A lone methionine sits among the glutamines, leucines and charged side chains that line a helical binding site on Skp, a bacterial molecular chaperone. Skp is the target here, and the binder is a 65-residue minibinder.

Target sequence: MKKVVNSALLILSMLAVPFAANAADKIVVVDMQKVFEQLPQRETVAQAINAEFGDRIAEVQKMQDDLRADMEKQQRDAALMNDKQKTDLARQIEGAQADLQLKGKALDEDLRRRQGEEQNKLLMQVQQAINALAEKEQYDLIIQRGAVVFASEKTDISDKVVEALSKGK

Starting binder: PPPSSRRARKIRRFLERFRSFLPFFLFLVEANAGDPEALEGVYELFRIFMSLLYRQMFDLFFDDA

Predicted complex (target, then binder):
Amino acid sequence: MKKVVNSALLILSMLAVPFAANAADKIVVVDMQKVFEQLPQRETVAQAINAEFGDRIAEVQKMQDDLRADMEKQQRDAALMNDKQKTDLARQIEGAQADLQLKGKALDEDLRRRQGEEQNKLLMQVQQAINALAEKEQYDLIIQRGAVVFASEKTDISDKVVEALSKGK
Amino acid sequence: PPPSSRRARKIRRFLERFRSFLPFFLFLVEANAGDPEALEGVYELFRIFMSLLYRQMFDLFFDDA
Repeated sequence: MKKVVNSALLILSMLAVPFAANAADKIVVVDMQKVFEQLPQRETVAQAINAEFGDRIAEVQKMQDDLRADMEKQQRDAALMNDKQKTDLARQIEGAQADLQLKGKALDEDLRRRQGEEQNKLLMQVQQAINALAEKEQYDLIIQRGAVVFASEKTDISDKVVEALSKGK
Repeated sequence: PPPSSRRARKIRRFLERFRSFLPFFLFLVEANAGDPEALEGVYELFRIFMSLLYRQMFDLFFDDA
């Protein structure tokens, strides 16, 4: 095979390539934190999650506030209560604590799952926008800005990524 | 509202909720001190509350300044 066997040409090409390849490559940086902070979709997602979970969050907060009030009554009014009242309040506190733990855990798990799902969707959309920009602009390498000591403003494509995602396609 | 005003309100709300929660948590620890299984539940409740408070105060996607 002539192309493979021309070892002198291949070696010369490889020895010259380190400087020439770096000079010819399109290397850009992206600040993913800036991209996520500026996405218009973040507000829509936050509103949807708040609408989905708002009532359950308020319920758990009320359960916590009610439990705190019962505990304060137990501490404040202990000398004023008979044995039945003390026992009844103690059992009410125990039941409320168990209920709060169950509902709080379920809410936390459901909220984590929903936030994770939306986070993954946004990450996929950002990746697709980056890939499309890289193909269009012929970028050879995209580095996270936090991983470099210096990058000029012209090499930072973060605003282009946000702009592409703002178009919603 | 302006970002600095919104952030200040979030921080104040976090401190208010944490301040009200701490005596409640300490009481539960004391009330269950002789029961290791119940204490495990109290520590789990603390984890759940802190996670819920964090998610309400700091948007998970945008843990911004």

All structures and binding effects below are computed, and none has been measured. Each trial mutates the baseline, meaning the best binder so far, and is compared with it.

## Trial 1: L52A/Q56K/L60N/F62L

The starting binder cannot be placed reliably on Skp, so its contacts are unknown. Suppose we introduce L52A/Q56K/L60N/F62L in its second helix. What happens to binding?

Prediction: Binding decreases. The variant has no dependable placement either, so contacts cannot explain the loss. The starting binder remains the baseline.

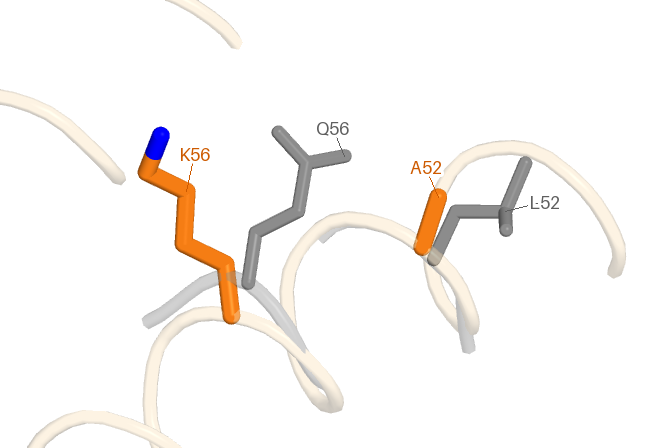
L52A and Q56K, with the old binder laid onto the new pose, old side chains gray and new ones orange; target residues, blue elsewhere, are too distant to be drawn. The close-ups each come from a single predicted structure, whose polar contacts are dashed; a bond that most other predictions lack is treated as absent in the text.

## Trial 2: F49L

Binder F49, also in helix 2, has no known partners. Could F49L boost affinity?

Prediction: Yes, it likely boosts binding. The binder now takes a defined position, with L49 against target Q64 and L100. Leucine may fit between the helices more easily than a rigid ring while keeping the spot hydrophobic. F49L is carried forward.

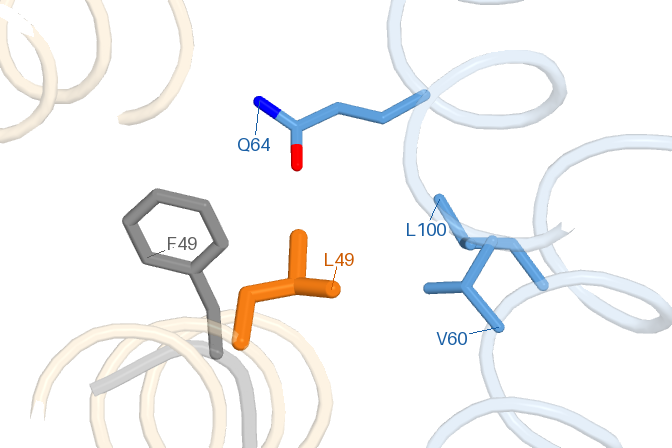
F49L beside target V60, Q64 and L100.

## Trial 3: R55F

Binder R55 forms a salt bridge with target D108, hydrogen bonds to Q115, and lies against L111 and the similarly charged R112. Imagine a binder that differs from the baseline only by R55F. How does its affinity compare?

Prediction: Affinity is roughly unchanged. F55 rests on target I49, N50, I57 and L111, while binder R47 takes over the salt bridge to D108. New hydrophobic contact plausibly offsets the lost hydrogen bonding. The baseline stays.

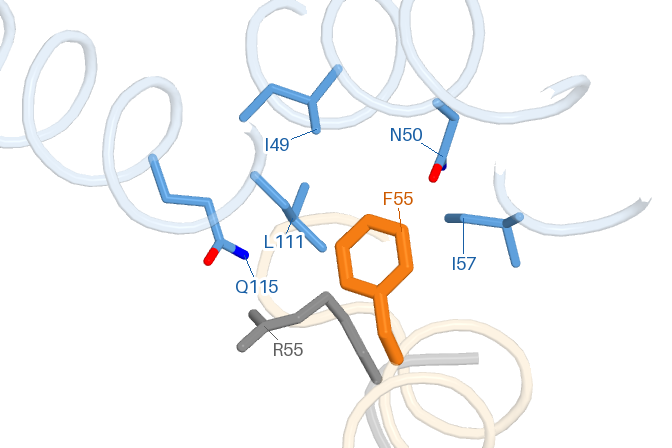
R55F with target I49, N50, I57, L111 and Q115, the old binder laid onto the new pose.

## Trial 4: F27V/G41N/R55D/Q56S

Binder F27, in helix 1, touches target M71 and Q75. In helix 2, G41 grazes target Q101, R55 pairs with target D108, and Q56 meets target I57 and hydrogen bonds to Q61. Does F27V/G41N/R55D/Q56S reduce affinity?

Prediction: Yes, affinity seems to fall sharply. No reliable pose remains, and the mutations are dropped. An aspartate facing target D108 could be repelled, though any of the four changes may contribute.

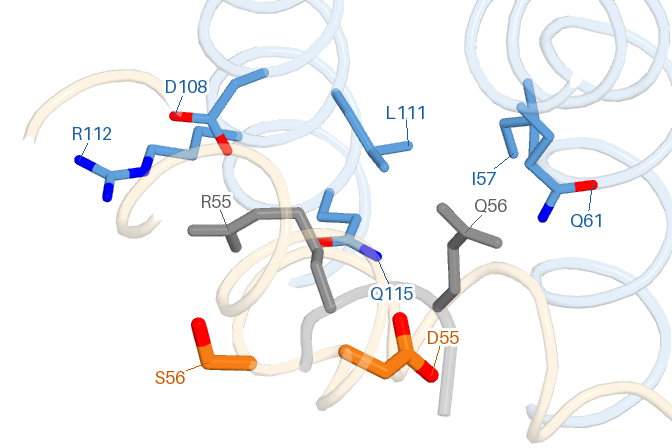
R55D and Q56S laid onto the earlier pose, near target I57, Q61, D108 and R112.

## Trial 5: I48K/F61Y

Binder I48 lies over target G104 and K105, and binder F61 contacts target F36, Q119 and L122. What happens to binding with I48K/F61Y?

Prediction: Binding decreases greatly. The binder's placement becomes uncertain, so the baseline stands. Lysine may be repelled by target K105, and the tyrosine hydroxyl may suit a largely nonpolar patch poorly, but the two effects cannot be separated.

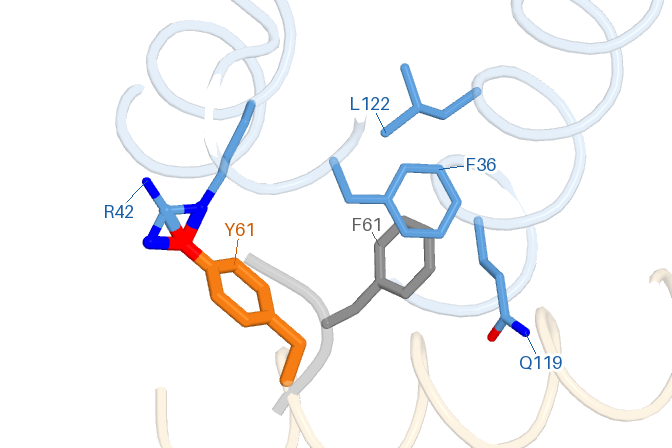
F61Y with target F36, R42, Q119 and L122.

## Trial 6: F62Q

Near the end of helix 2, binder F62 leans on target R42. Could F62Q strengthen binding?

Prediction: No, it likely weakens binding a great deal. This mutation alone costs the binder its defined pose and is not kept. A phenyl ring offers an arginine a broad, flat surface, which the smaller, polar glutamine probably cannot replace.

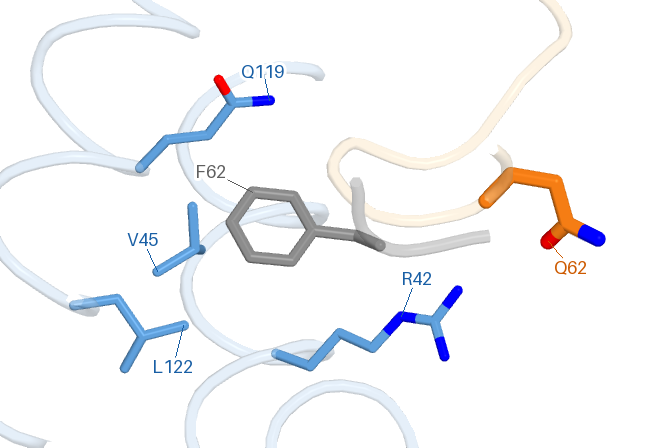
F62Q laid onto the earlier pose, with target R42, V45, Q119 and L122.

## Trial 7: L52V/R55P/F61W/D64N

Binder L52 sits against target G104, L107 and D108. Binder R55 bridges to that same aspartate, F61 meets the patch around target F36, and binder D64 has no steady partner. How does a version carrying L52V/R55P/F61W/D64N compare?

Prediction: Its affinity is lower than that of the baseline, which stays. The variant cannot be positioned with confidence. Proline lacks the backbone hydrogen that a helix needs, making R55P a reasonable suspect, although it is not tested alone.

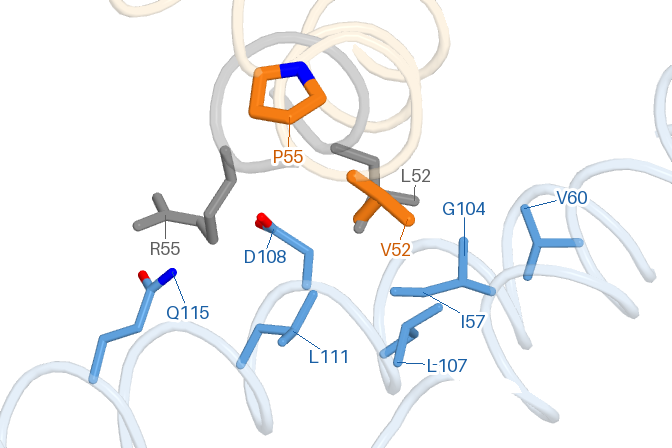
L52V and R55P with target I57, V60, G104, L107, D108, L111 and Q115.

## Trial 8: L45E/L52F

Binder L45 nestles among target Q97, L100 and Q101, and L52 covers target G104, L107 and D108. Does L45E/L52F reduce affinity?

Prediction: Yes, affinity seems to drop steeply. No trustworthy pose emerges, and the pair is discarded. Burying a charge beside target L100 may be costly, and phenylalanine may be too bulky where the helices approach closely.

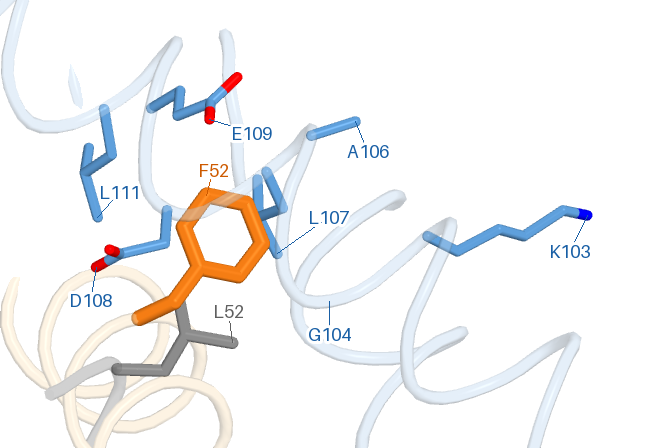
L52F laid onto the earlier pose, near target G104, L107, D108 and L111.

## Trial 9: L45D/F61I

Suppose we introduce L45D/F61I, replacing the binder's leucine beside target L100 and its ring beside target F36 and L122. What happens to binding?

Prediction: Binding decreases greatly. The pose is again unresolved, and the baseline holds. Both acidic replacements of L45 accompany large predicted losses, suggesting a need for a nonpolar side chain, though each comes with a second mutation.

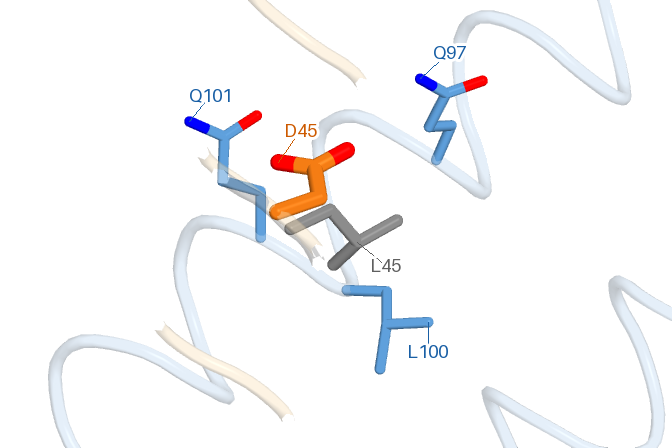
L45D laid onto the earlier pose, with target Q97, L100 and Q101.

## Trial 10: F27Y/L28M/L52M/F62Y

Binder F27 and L28 both touch target M71, L52 lies by target L107, and F62 rests on target R42. Could F27Y/L28M/L52M/F62Y boost affinity?

Prediction: No, it likely reduces binding severely. These conservative changes leave no convincing pose and are set aside. The added hydroxyls may be hard to accommodate, but there are no contacts to identify the cause.

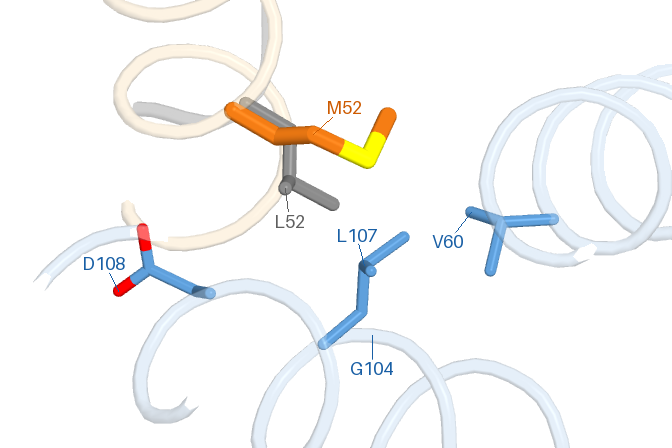
L52M with target V60, G104, L107 and D108.

## Trial 11: R55W

Imagine changing only R55W, removing the binder arginine that reaches target D108, L111, R112 and Q115. How does affinity compare?

Prediction: Affinity is comparable. W55 lies against target I49, L111 and Q115, and binder R47 again picks up target D108. As with phenylalanine, a ring seems to make an even trade for arginine here. The baseline is unchanged.

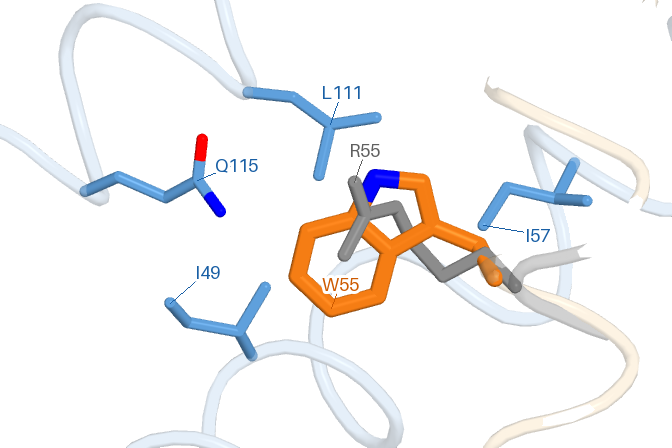
R55W with target I49, I57, L111 and Q115, the old binder laid onto the new pose.

## Trial 12: L49Q/L52F/F61Y/F62Y

Along helix 2, binder L49, L52, F61 and F62 meet the target around L100, L107, F36 and R42, respectively. Does L49Q/L52F/F61Y/F62Y reduce affinity?

Prediction: Yes, it seems to fall by a wide margin. The variant lacks a reliable placement and is dropped. Added polarity and bulk probably disrupt the helix's hydrophobic face, with no single mutation clearly responsible.

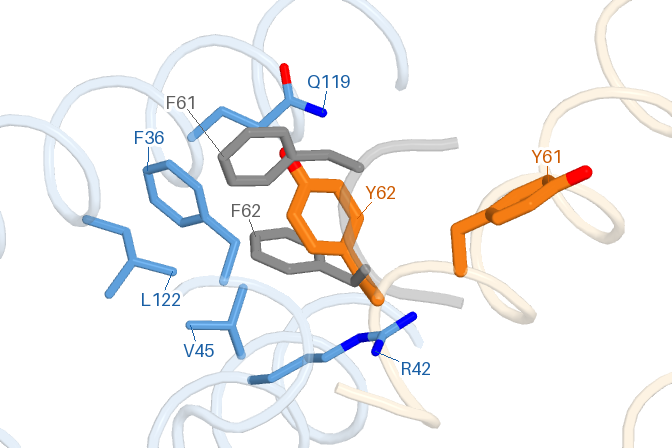
F62Y and F61Y laid onto the earlier pose, with target F36, R42, V45, Q119 and L122.

## Trial 13: F24Q/F27Y/E44D/R55D

Binder F24 lies along target R68, F27 touches target M71 and Q75, E44 meets target Q101, and R55 pairs with target D108. What happens to binding if we introduce F24Q/F27Y/E44D/R55D?

Prediction: Binding decreases sharply. No clear pose survives, and the baseline stays. Repulsion between D55 and target D108 is again possible, as is a cost from losing the F24 ring.

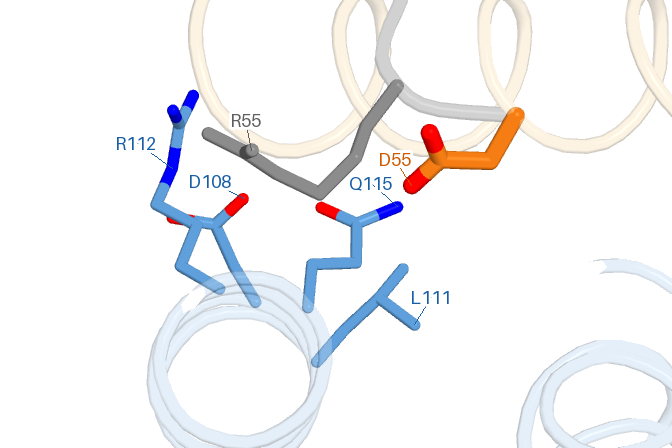
R55D with target D108, L111, R112 and Q115.

## Trial 14: I48E/L49E

Binder I48 covers target G104 and K105, while its neighbor L49 touches target Q64 and L100. Could I48E/L49E improve binding?

Prediction: No, binding is likely far weaker. The binder loses its defined position, and neither mutation is kept. Although target K105 offers an opposite charge, it probably cannot repay the cost of stripping water from two carboxylates in mid-interface.

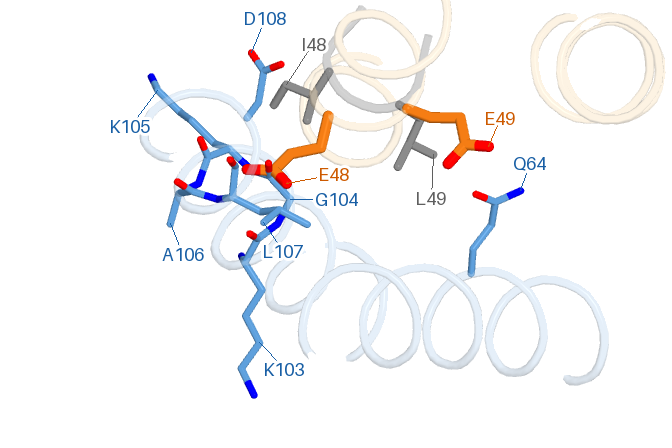
I48E and L49E laid onto the earlier pose, near target Q64, G104, K105 and D108.

## Trial 15: F27L/L28M

In helix 1, binder F27 contacts target M71 and Q75, and L28 also touches M71. How does a binder differing only by F27L/L28M compare?

Prediction: Its affinity is much higher than the baseline's. L27 sits against target M71 and E72, while M28 reaches target L67, M71 and Q97. A smaller side chain beside a longer, flexible one may fit around the target's methionine more snugly. The credit belongs to the pair, and both are carried forward. L28M also appears in trial 10, a reminder that a group's result need not apply to each member.

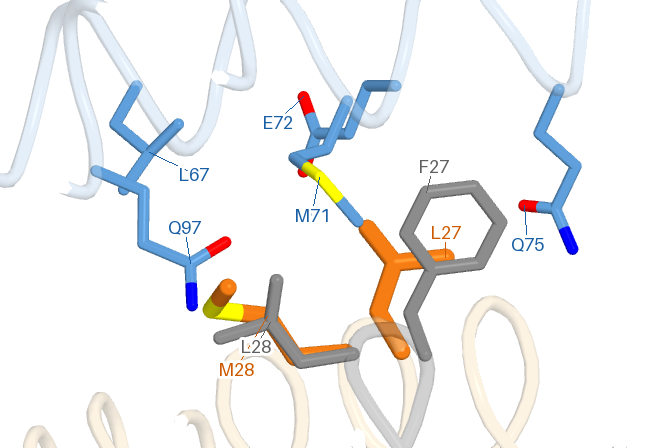
F27L and L28M with target L67, M71, E72, Q75 and Q97.

## Trial 16: F21A/P23R/R55F/D59Q

Binder F21 rests on target Q64, and P23 has no steady partner. Binder R55 and D59 form salt bridges with target D108 and R42, respectively. Does F21A/P23R/R55F/D59Q reduce affinity?

Prediction: No, affinity seems to increase, and all four mutations join the baseline. The pose shifts, with F55 settling on target I49, N50, I57 and L111, and Q59 on target A46 and N50. A21 only brushes target Q64, and R23 sits near the like charge of target R68. Binder S20 and E30 gain hydrogen bonds to target R68 and Q75, while some helix 2 contacts are lost.

Removing proline may steady helix 1, and the shift may improve the overall fit. R55F alone is predicted to be neutral in trial 3, so the gain probably depends on other changes.

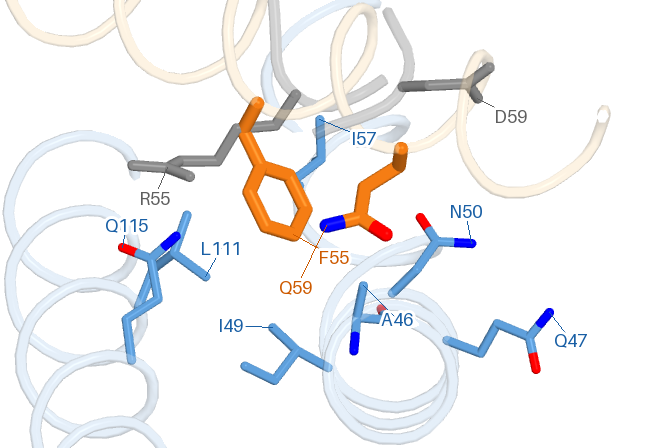
R55F and D59Q with target A46, I49, N50, I57 and L111, the old binder laid onto the new pose.

## Trial 17: D63T

Binder D63, near the end of helix 2, makes only glancing contact with target Q47. Suppose we introduce D63T. What happens to binding?

Prediction: Binding stays about level. T63 likewise just skims target Q47, suggesting that this edge position contributes little. The mutation is not kept.

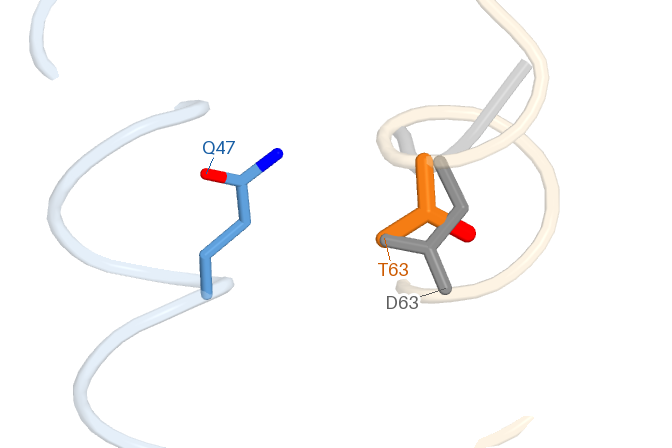
D63T beside target Q47.

## What the predictions favor

The best design comes from trial 16 and carries F21A/P23R/F27L/L28M/F49L/R55F/D59Q. It is predicted to bind far better than the starting binder, with a confidently modelled interface.

Final binder: PPPSSRRARKIRRFLERFRSALRFFLLMVEANAGDPEALEGVYELFRILMSLLYFQMFQLFFDDA

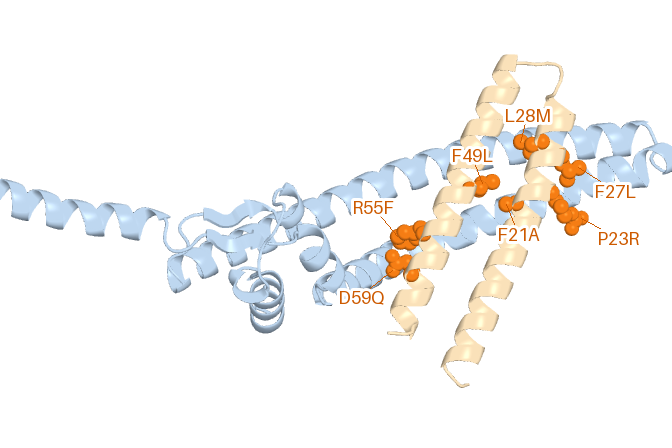
The whole final complex, with the target pale blue, the binder pale orange and side chains that differ from the start as orange spheres.

The predictions favor two binder helices presenting well-fitted hydrophobic faces. On helix 1, F24 lies against target Q64, L67, R68 and L100, and the L27/M28 pair surrounds target M71. On helix 2, aliphatic L45, I48, L49 and L52 cover target L100, G104, Q64 and L107, with leucine preferred to phenylalanine at binder position 49. Position 55 accepts arginine, phenylalanine or tryptophan, with binder R47 pairing with target D108 when a ring is present. Position 62 strongly favors phenylalanine over glutamine, and its ring ends up on target E43 and A46. Around this core, polar binder residues R17, S20, E30 and Q56 engage target D65, R68, Q75 and Q61.

The predictions argue against charges at binder positions 45, 48 and 49, aspartate or proline at 55, and replacing L52 or F61, although F61 has no steady contact in the final pose. These cautions come from combined mutations, so they are less certain than the case for keeping F62.